Researcher: A lysine flanked by an aspartate and a phenylalanine stands out on a helical face of this ABM domain-containing protein from Corynebacterium.

The target is: MHIVNIRFKPKAKYVDTFRYTVDKFTESTRAEEGCLYFDWFRNTDYPGEYLVIGVWTDEGAKEHIKSEHYTRAQETLPPLLQQTPMIIQSEFSKKKGWERFSEFTVY

The starting nanobody is: EVQLVESGGGLVQAGGFLRLSCELRGSKLSDYTMAWFRQAPGKEREFVAGMYTSAYYEEFVKGRFTISRDNAKSTVYLQMSSLKPEDTAIYFCARDKGYGPIFELENYAYWGRGTQVTVSS

Here is the predicted structure of the unmutated complex.
Amino acid sequence: MHIVNIRFKPKAKYVDTFRYTVDKFTESTRAEEGCLYFDWFRNTDYPGEYLVIGVWTDEGAKEHIKSEHYTRAQETLPPLLQQTPMIIQSEFSKKKGWERFSEFTVY
Amino acid sequence: EVQLVESGGGLVQAGGFLRLSCELRGSKLSDYTMAWFRQAPGKEREFVAGMYTSAYYEEFVKGRFTISRDNAKSTVYLQMSSLKPEDTAIYFCARDKGYGPIFELENYAYWGRGTQVTVSS
Repeated sequence: MHIVNIRFKPKAKYVDTFRYTVDKFTESTRAEEGCLYFDWFRNTDYPGEYLVIGVWTDEGAKEHIKSEHYTRAQETLPPLLQQTPMIIQSEFSKKKGWERFSEFTVY
Repeated sequence: EVQLVESGGGLVQAGGFLRLSCELRGSKLSDYTMAWFRQAPGKEREFVAGMYTSAYYEEFVKGRFTISRDNAKSTVYLQMSSLKPEDTAIYFCARDKGYGPIFELENYAYWGRGTQVTVSS
């Protein structure tokens, strides 16, 4: 499986609408057969920054970067951003996806 | 081939309401971000509301207008309530080009002819 974490910093005039700007890209990505997780988060301490977390199967990750919506995002998003996004990504063995974190058990 | 046909405009008294409709022909509505813009006499065309799955509104209409869509009817709506004389304008429906900012005119490739909304005091 592949996991990616990407930090986006939209230019000031695009910050508050950015989630709506990427809405179609997001829905198209979630519809991919090999997409296991794809969600946006806004940095509470620095609200001009967004984080996306995506998880794919190995084949799904290859298909994602070949997709039309990925190609369109590469064309349309950079002009809206202050800087090239930062990424941390990893490959890992097949596991169950999200698991309960037992150290913070809620009874 | 791509056509947007607005309807539902008219004359209404202040505090009233209207429902605008926009039928998209020649495209699959569910593939596109749709928006309403308006243009008052002597003013530039301005964004009102837009959506793909979630709706975004300009501040001057927030709480008074609701955008919605019915993909089966290939139609997007603007439900307008608590109308003010300042809302008097031609209202345009627009379909996006792709993946750009929802409020920018340049993001929209196809436009309807518009429907007049007139709010009397």

How do they meet?

Modeller: That lysine, target Lys24, is contacted by all three nanobody CDR loops, including a salt bridge from Asp96. Numbering is sequential along each chain, not by an antibody scheme. Every structure and outcome here is a computer prediction, with no experimental measurement behind it.

Researcher: What does Tyr52→Phe/Asp96→Phe/Tyr99→Arg do, across CDR2 and CDR3?

Modeller: Predicted affinity decreases sharply, and no reliable pose emerges. Originally Tyr52 lies against target Asp23, Lys24 and Glu27, and Tyr99 against Lys24, Phe25, His69, Arg72 and Thr76. Removing the salt bridge while adding positive charge near basic residues may be responsible.

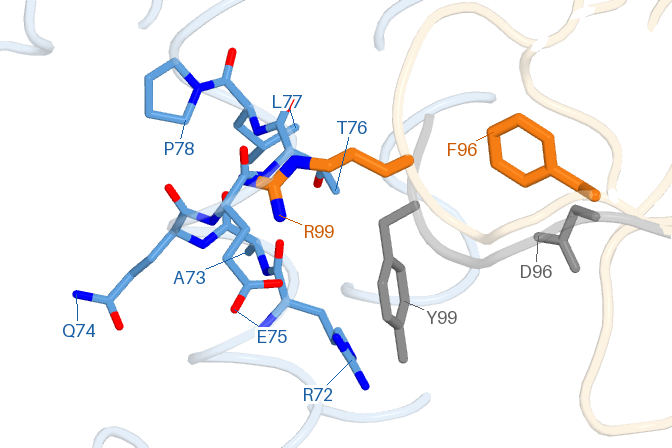
Tyr99→Arg/Asp96→Phe overlaid on the earlier pose near target Arg72 and Thr76, with old side chains gray, new ones orange and target residues blue. Only one of the repeated predictions is pictured each time, with dashes for its possible hydrogen bonds; the text goes by what most predictions agree on, which may be fewer bonds.

Researcher: And Ala55→Val/Asp96→Glu/Tyr99→Phe?

Modeller: It is a much poorer predicted binder, with no dependable placement. Ala55 in CDR2 only grazes target Tyr20, and Glu96 keeps the charge but lengthens its reach. Each mutation is conservative, and their effects cannot be separated here.

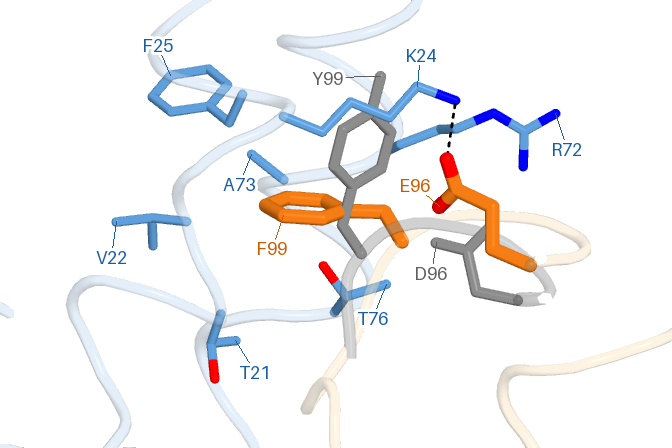
Tyr99→Phe/Asp96→Glu near target Lys24, Phe25 and Arg72.

Researcher: What about Tyr32→His/Tyr99→Trp/Phe103→Trp?

Modeller: Again predicted affinity decreases steeply, and the pose is uncertain. Tyr32 in CDR1 hardly reaches target Lys24, while Phe103 in CDR3 rests on target Tyr14 and Thr17. Two larger rings may crowd the interface.

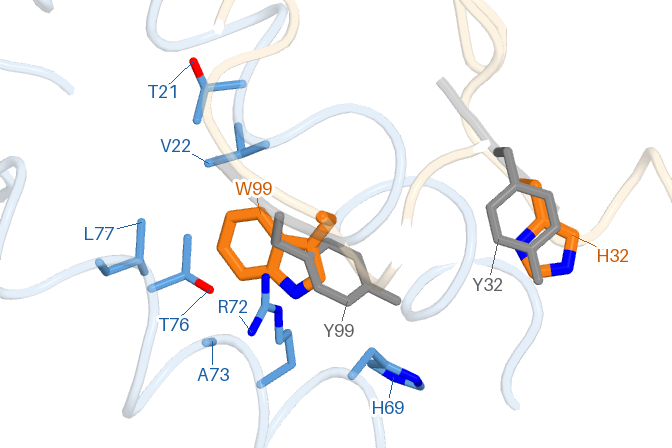
Tyr99→Trp/Tyr32→His near target His69, Arg72 and Thr76.

Researcher: How does Tyr52→Phe/Glu104→Leu fare?

Modeller: This mutant is a poorer predicted binder. Phe52 keeps the tyrosine's contacts. Glu104 in CDR3 forms a salt bridge with target Lys13 and both hydrogen-bonds and packs with Tyr14, whereas leucine merely brushes Tyr14. The lost carboxylate is the likelier cause.

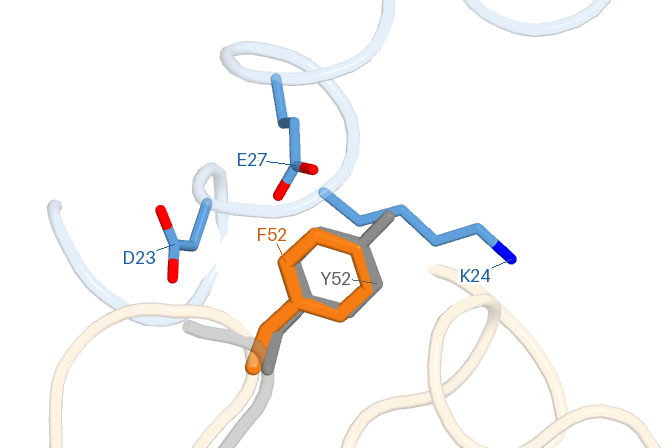
Tyr52→Phe beside target Asp23, Lys24 and Glu27.

Researcher: And Tyr52→Trp/Gly98→Tyr?

Modeller: Predicted affinity decreases greatly, leaving no trustworthy pose. Gly98 in CDR3 hydrogen-bonds through its backbone to target Lys24, which Tyr52 also touches. Adding bulk at both positions may leave that lysine too little room.

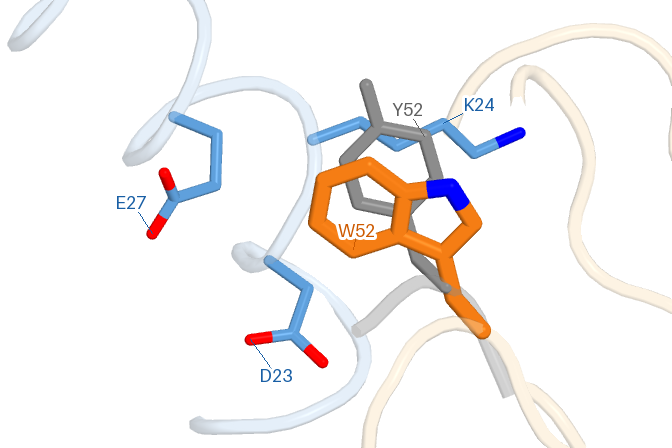
Tyr52→Trp beside target Asp23, Lys24 and Glu27.

Researcher: What happens with Ile102→Leu/Glu104→Asp in CDR3?

Modeller: Predicted affinity decreases. Leu102 still lies against target Tyr20, but Asp104 loses the bonds to target Lys13 and Tyr14, probably because it is one carbon shorter. The salt bridge from Asp96 to target Lys24 also disappears.

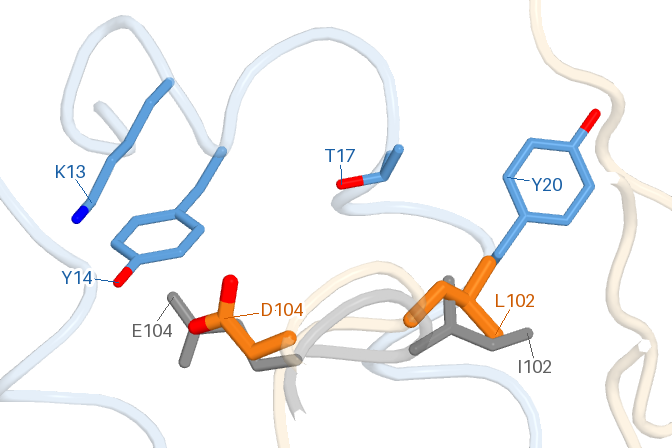
Ile102→Leu/Glu104→Asp near target Lys13, Tyr14 and Tyr20.

Researcher: What about Thr53→Val in CDR2 with Ala109→Asp in CDR3?

Modeller: This is a better predicted binder and becomes the incumbent. Val53 gives up threonine's side-chain hydrogen bond to target Asp23, keeping the backbone bond and the packing against Glu27. Position 109 has no lasting target contact either way. The contacts don't explain the gain or assign it to either mutation.

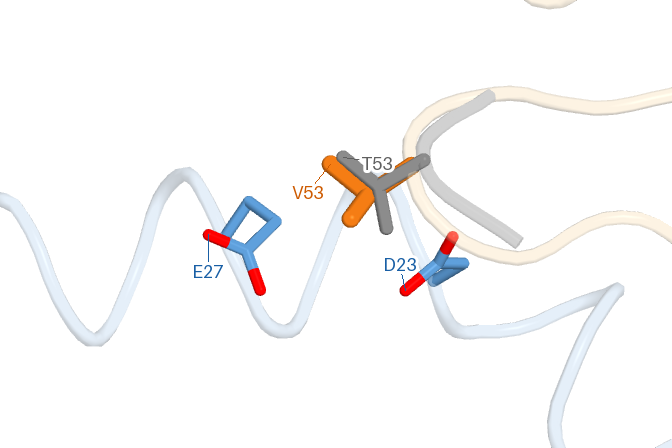
Thr53→Val beside target Asp23 and Glu27.

Researcher: On that new background, what does Tyr52→Ser do?

Modeller: It makes a far poorer predicted binder, without a credible pose. Serine cannot span target Asp23, Lys24 and Glu27 as the ring does, so that broad contact appears important.

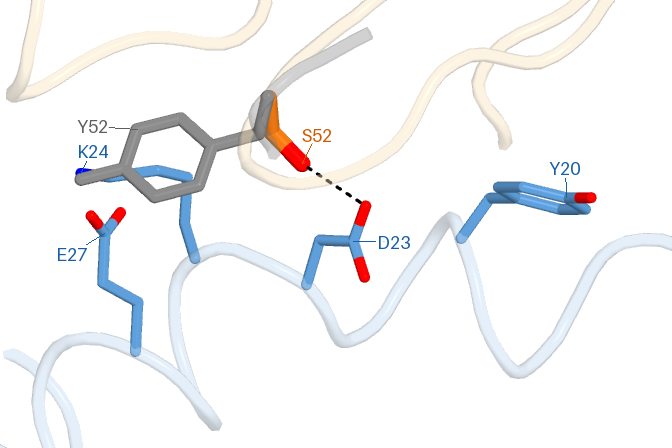
Tyr52→Ser near target Asp23, Lys24 and Glu27.

Researcher: And Ser54→Asn, also in CDR2?

Modeller: Predicted affinity increases, and the incumbent takes on Asn54. Like serine, it touches target Tyr20 and makes a backbone hydrogen bond to Asp23, but it adds packing and a further hydrogen bond with Asp23. The longer amide probably reaches that carboxylate more easily.

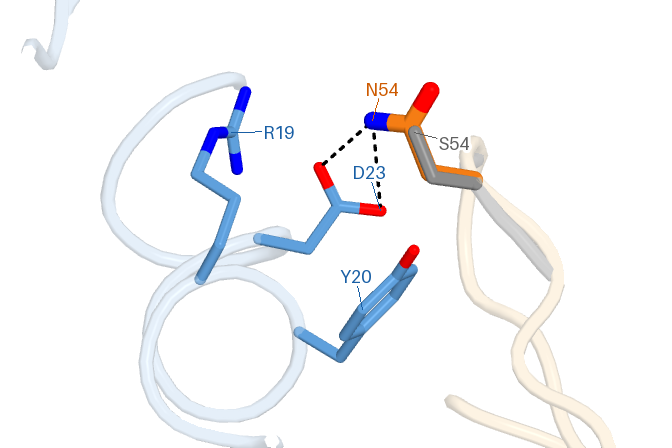
Ser54→Asn beside target Tyr20 and Asp23.

Researcher: How about Gly98→Leu/Pro101→Ala/Glu104→Asp, all in CDR3?

Modeller: Against the incumbent, predicted affinity decreases heavily. Gly98 now only skims target Lys24 and Arg72, and leucine skims just Lys24. Pro101 packs against target Tyr14 and Leu80, while alanine keeps only Tyr14. Asp104 again misses the bonds to Lys13 and Tyr14, so several losses may add up.

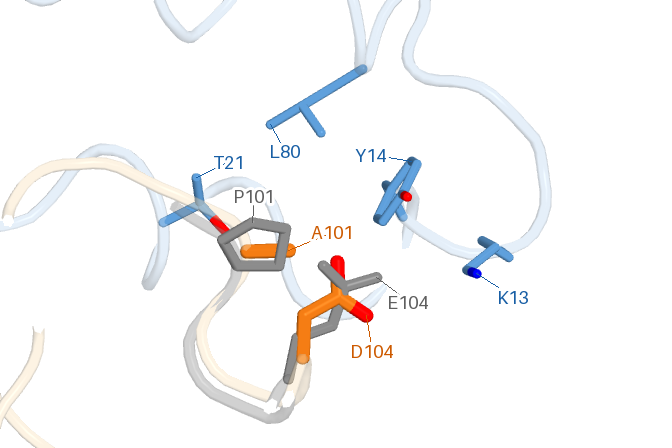
Pro101→Ala/Glu104→Asp near target Lys13, Tyr14 and Leu80.

Researcher: And Asp31→Ser/Ala55→Ile/Tyr56→Phe?

Modeller: That mutant is a much poorer predicted binder. In CDR1, Ser31 loses the backbone hydrogen bond Asp31 makes to target Lys24, and a nearby negative charge goes too. In CDR2, Ile55 still scarcely meets target Tyr20, and Phe56 keeps the packing against Thr17 and Tyr20. Position 31 is a suspect, though not isolated.

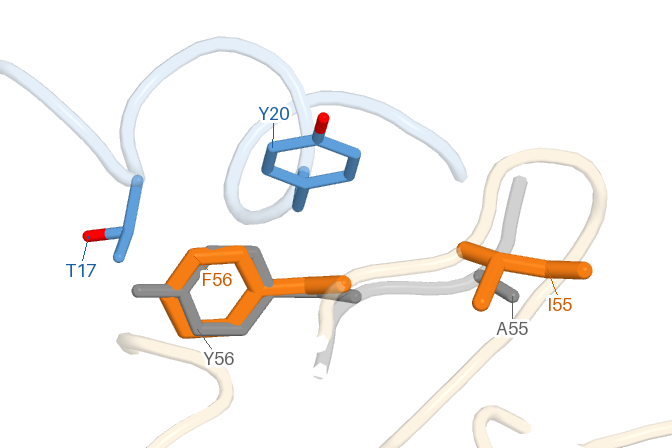
Tyr56→Phe/Ala55→Ile beside target Thr17 and Tyr20.

Researcher: What does Pro101→Ala/Phe103→Leu give?

Modeller: Predicted affinity is about unchanged, so the incumbent stays. Ala101 holds both of proline's contacts, while Leu103 keeps target Thr17 but leaves Tyr14. Nanobody Ile102 gains packing with target Thr17 and a backbone hydrogen bond to Thr21. Perhaps offsetting this, Asp96 loses its salt bridge and Tyr99 its contact with target Phe25.

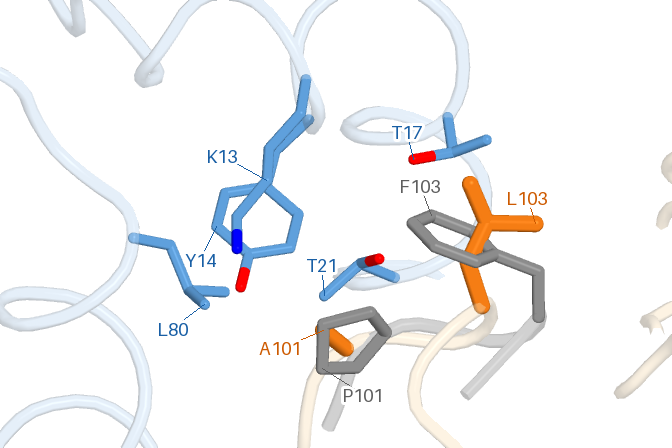
Pro101→Ala/Phe103→Leu near target Tyr14, Thr17 and Leu80.

Researcher: And Ala55→Trp/Gly98→Tyr/Tyr99→Ser?

Modeller: A large decrease in predicted affinity follows, with no settled pose. Two tiny residues become bulky, and the broad ring contact of Tyr99, stretching from target Lys24 to Thr76, is removed. Any of these could contribute.

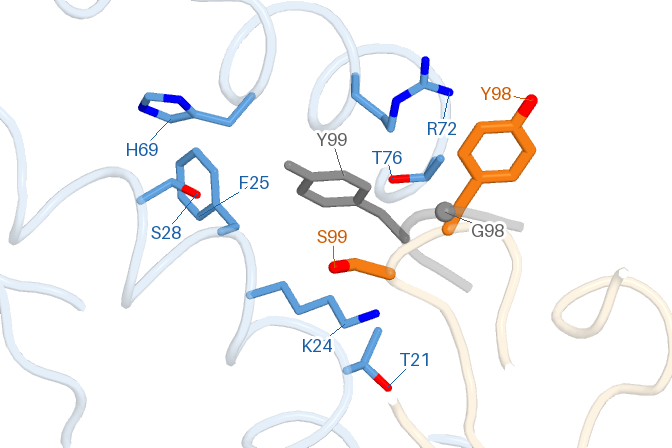
Tyr99→Ser/Gly98→Tyr near target Lys24, Phe25 and Arg72.

Researcher: What about Gly98→Leu/Pro101→Ala?

Modeller: It is a far poorer predicted binder. Leu98 only grazes target Arg72, Ala101 loses target Leu80, and the Asp96 salt bridge breaks. With Glu104 retained, this pair is evidently damaging enough alone.

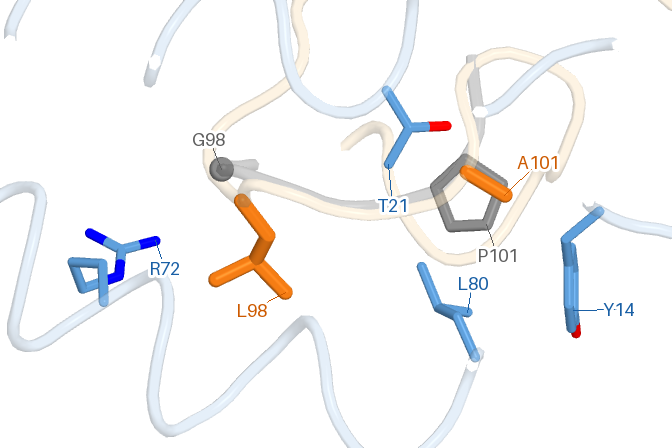
Pro101→Ala/Gly98→Leu near target Tyr14, Arg72 and Leu80.

Researcher: And Gly98→Leu by itself?

Modeller: Predicted affinity decreases, though less than with Ala101 alongside. Leucine trades faint contacts with target Lys24 and Arg72 for an equally faint one with Thr76. That explains little, but the loop may need glycine's small size or backbone freedom.

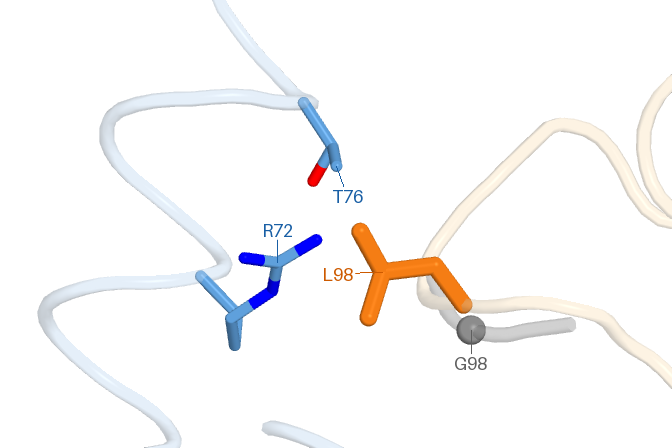
Gly98→Leu near target Arg72 and Thr76.

Researcher: How does Tyr57→Ser/Pro101→Ala/Phe103→Leu fare?

Modeller: Predicted affinity increases, and all three mutations enter the incumbent. Ala101 keeps target Tyr14 and Leu80, and Leu103 keeps Tyr14 and Thr17. Ile102 gains packing with target Thr17 and Thr21 plus a backbone hydrogen bond to Thr21. Tyr99 stops packing against target Thr76, but the Asp96 salt bridge survives. Only Ser57 distinguishes this from the earlier neutral pair, so it helps in this setting. It sits in CDR2 without steady target contact, suggesting an indirect effect.

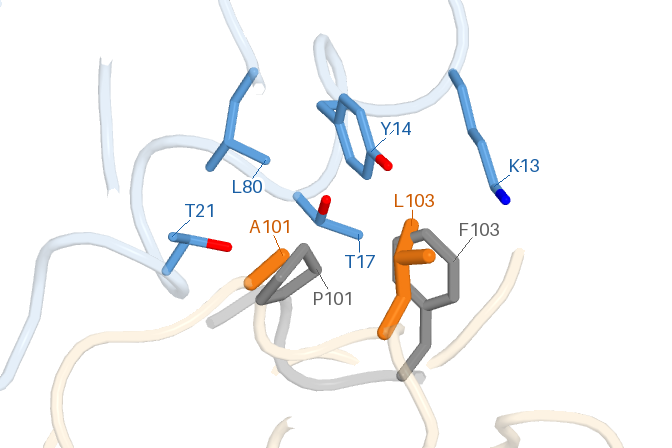
Phe103→Leu/Pro101→Ala near target Tyr14, Thr17, Thr21 and Leu80.

Researcher: What does Tyr56→Lys do?

Modeller: The mutant is a much poorer predicted binder and cannot be placed reliably. The incumbent's Tyr56 lies across target Asp16, Thr17 and Tyr20. Lysine could in principle pair with Asp16, but its flexible chain apparently cannot replace a flat ring.

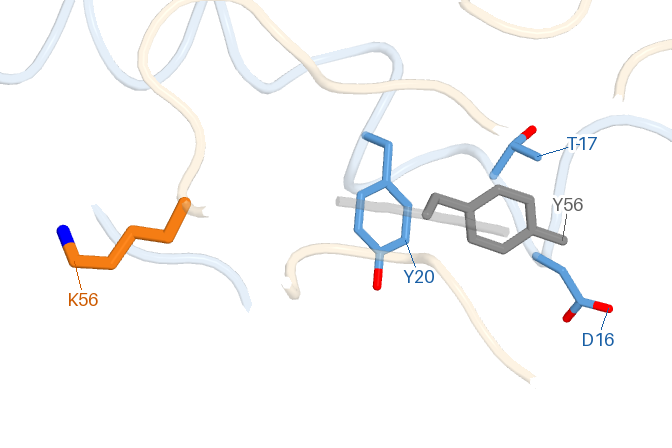
Tyr56→Lys overlaid on the earlier pose beside target Asp16, Thr17 and Tyr20.

Researcher: And Tyr99→Phe?

Modeller: Predicted affinity holds roughly level, and Tyr99 stays. Phenylalanine keeps the packing against target Lys24, Phe25, His69 and Arg72 and the backbone hydrogen bond to Thr76, so the hydroxyl looks dispensable. That points to Val55 or Glu96 in the earlier mutant containing Phe99, although its background differs.

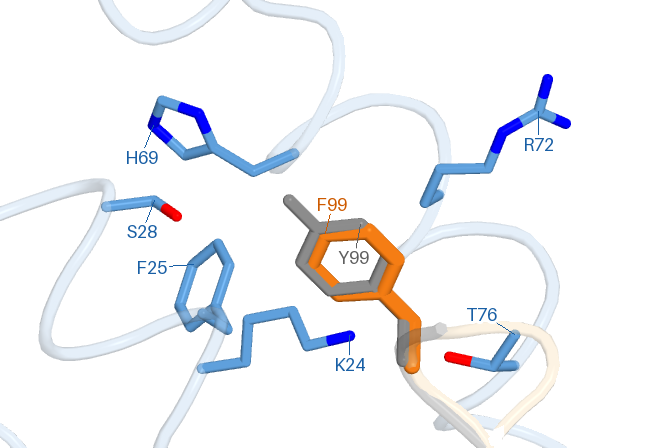
Tyr99→Phe among target Lys24, Phe25, His69, Arg72 and Thr76.

Researcher: Which design comes out best overall?

Modeller: The incumbent carrying Thr53→Val/Ser54→Asn/Tyr57→Ser/Pro101→Ala/Phe103→Leu/Ala109→Asp. It is a far better predicted binder than the start, and its interface is modelled with confidence.

Its sequence is: EVQLVESGGGLVQAGGFLRLSCELRGSKLSDYTMAWFRQAPGKEREFVAGMYVNAYSEEFVKGRFTISRDNAKSTVYLQMSSLKPEDTAIYFCARDKGYGAILELENYDYWGRGTQVTVSS

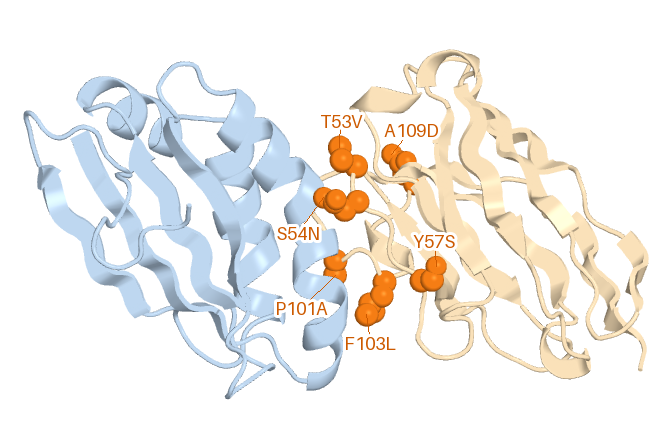
The final complex, with the target pale blue, the nanobody pale orange and side chains differing from the start as orange spheres.

Researcher: So what does this target want from a binder?

Modeller: The predictions favor aromatic rings at nanobody positions 52, 56 and 99, lying across the target's helices, with tyrosine and phenylalanine comparable at 99. They favor keeping Asp31 and Asp96 around target Lys24, and the full reach of Glu104 toward Lys13 and Tyr14, although those positions change only in combinations. Asn54 suits target Asp23, beside a backbone hydrogen bond from Val53. Compact nonpolar residues at 101 to 103 suit the patch of target Tyr14, Thr17, Tyr20, Thr21 and Leu80, with Ala101 and Leu103 paying off when Ser57 accompanies them.

They disfavor bulk at Gly98, serine at 52 and lysine at 56. Enlarging Ala55, introducing tryptophan, and shortening or neutralizing Glu104 also look risky, though that evidence comes only from combined mutations.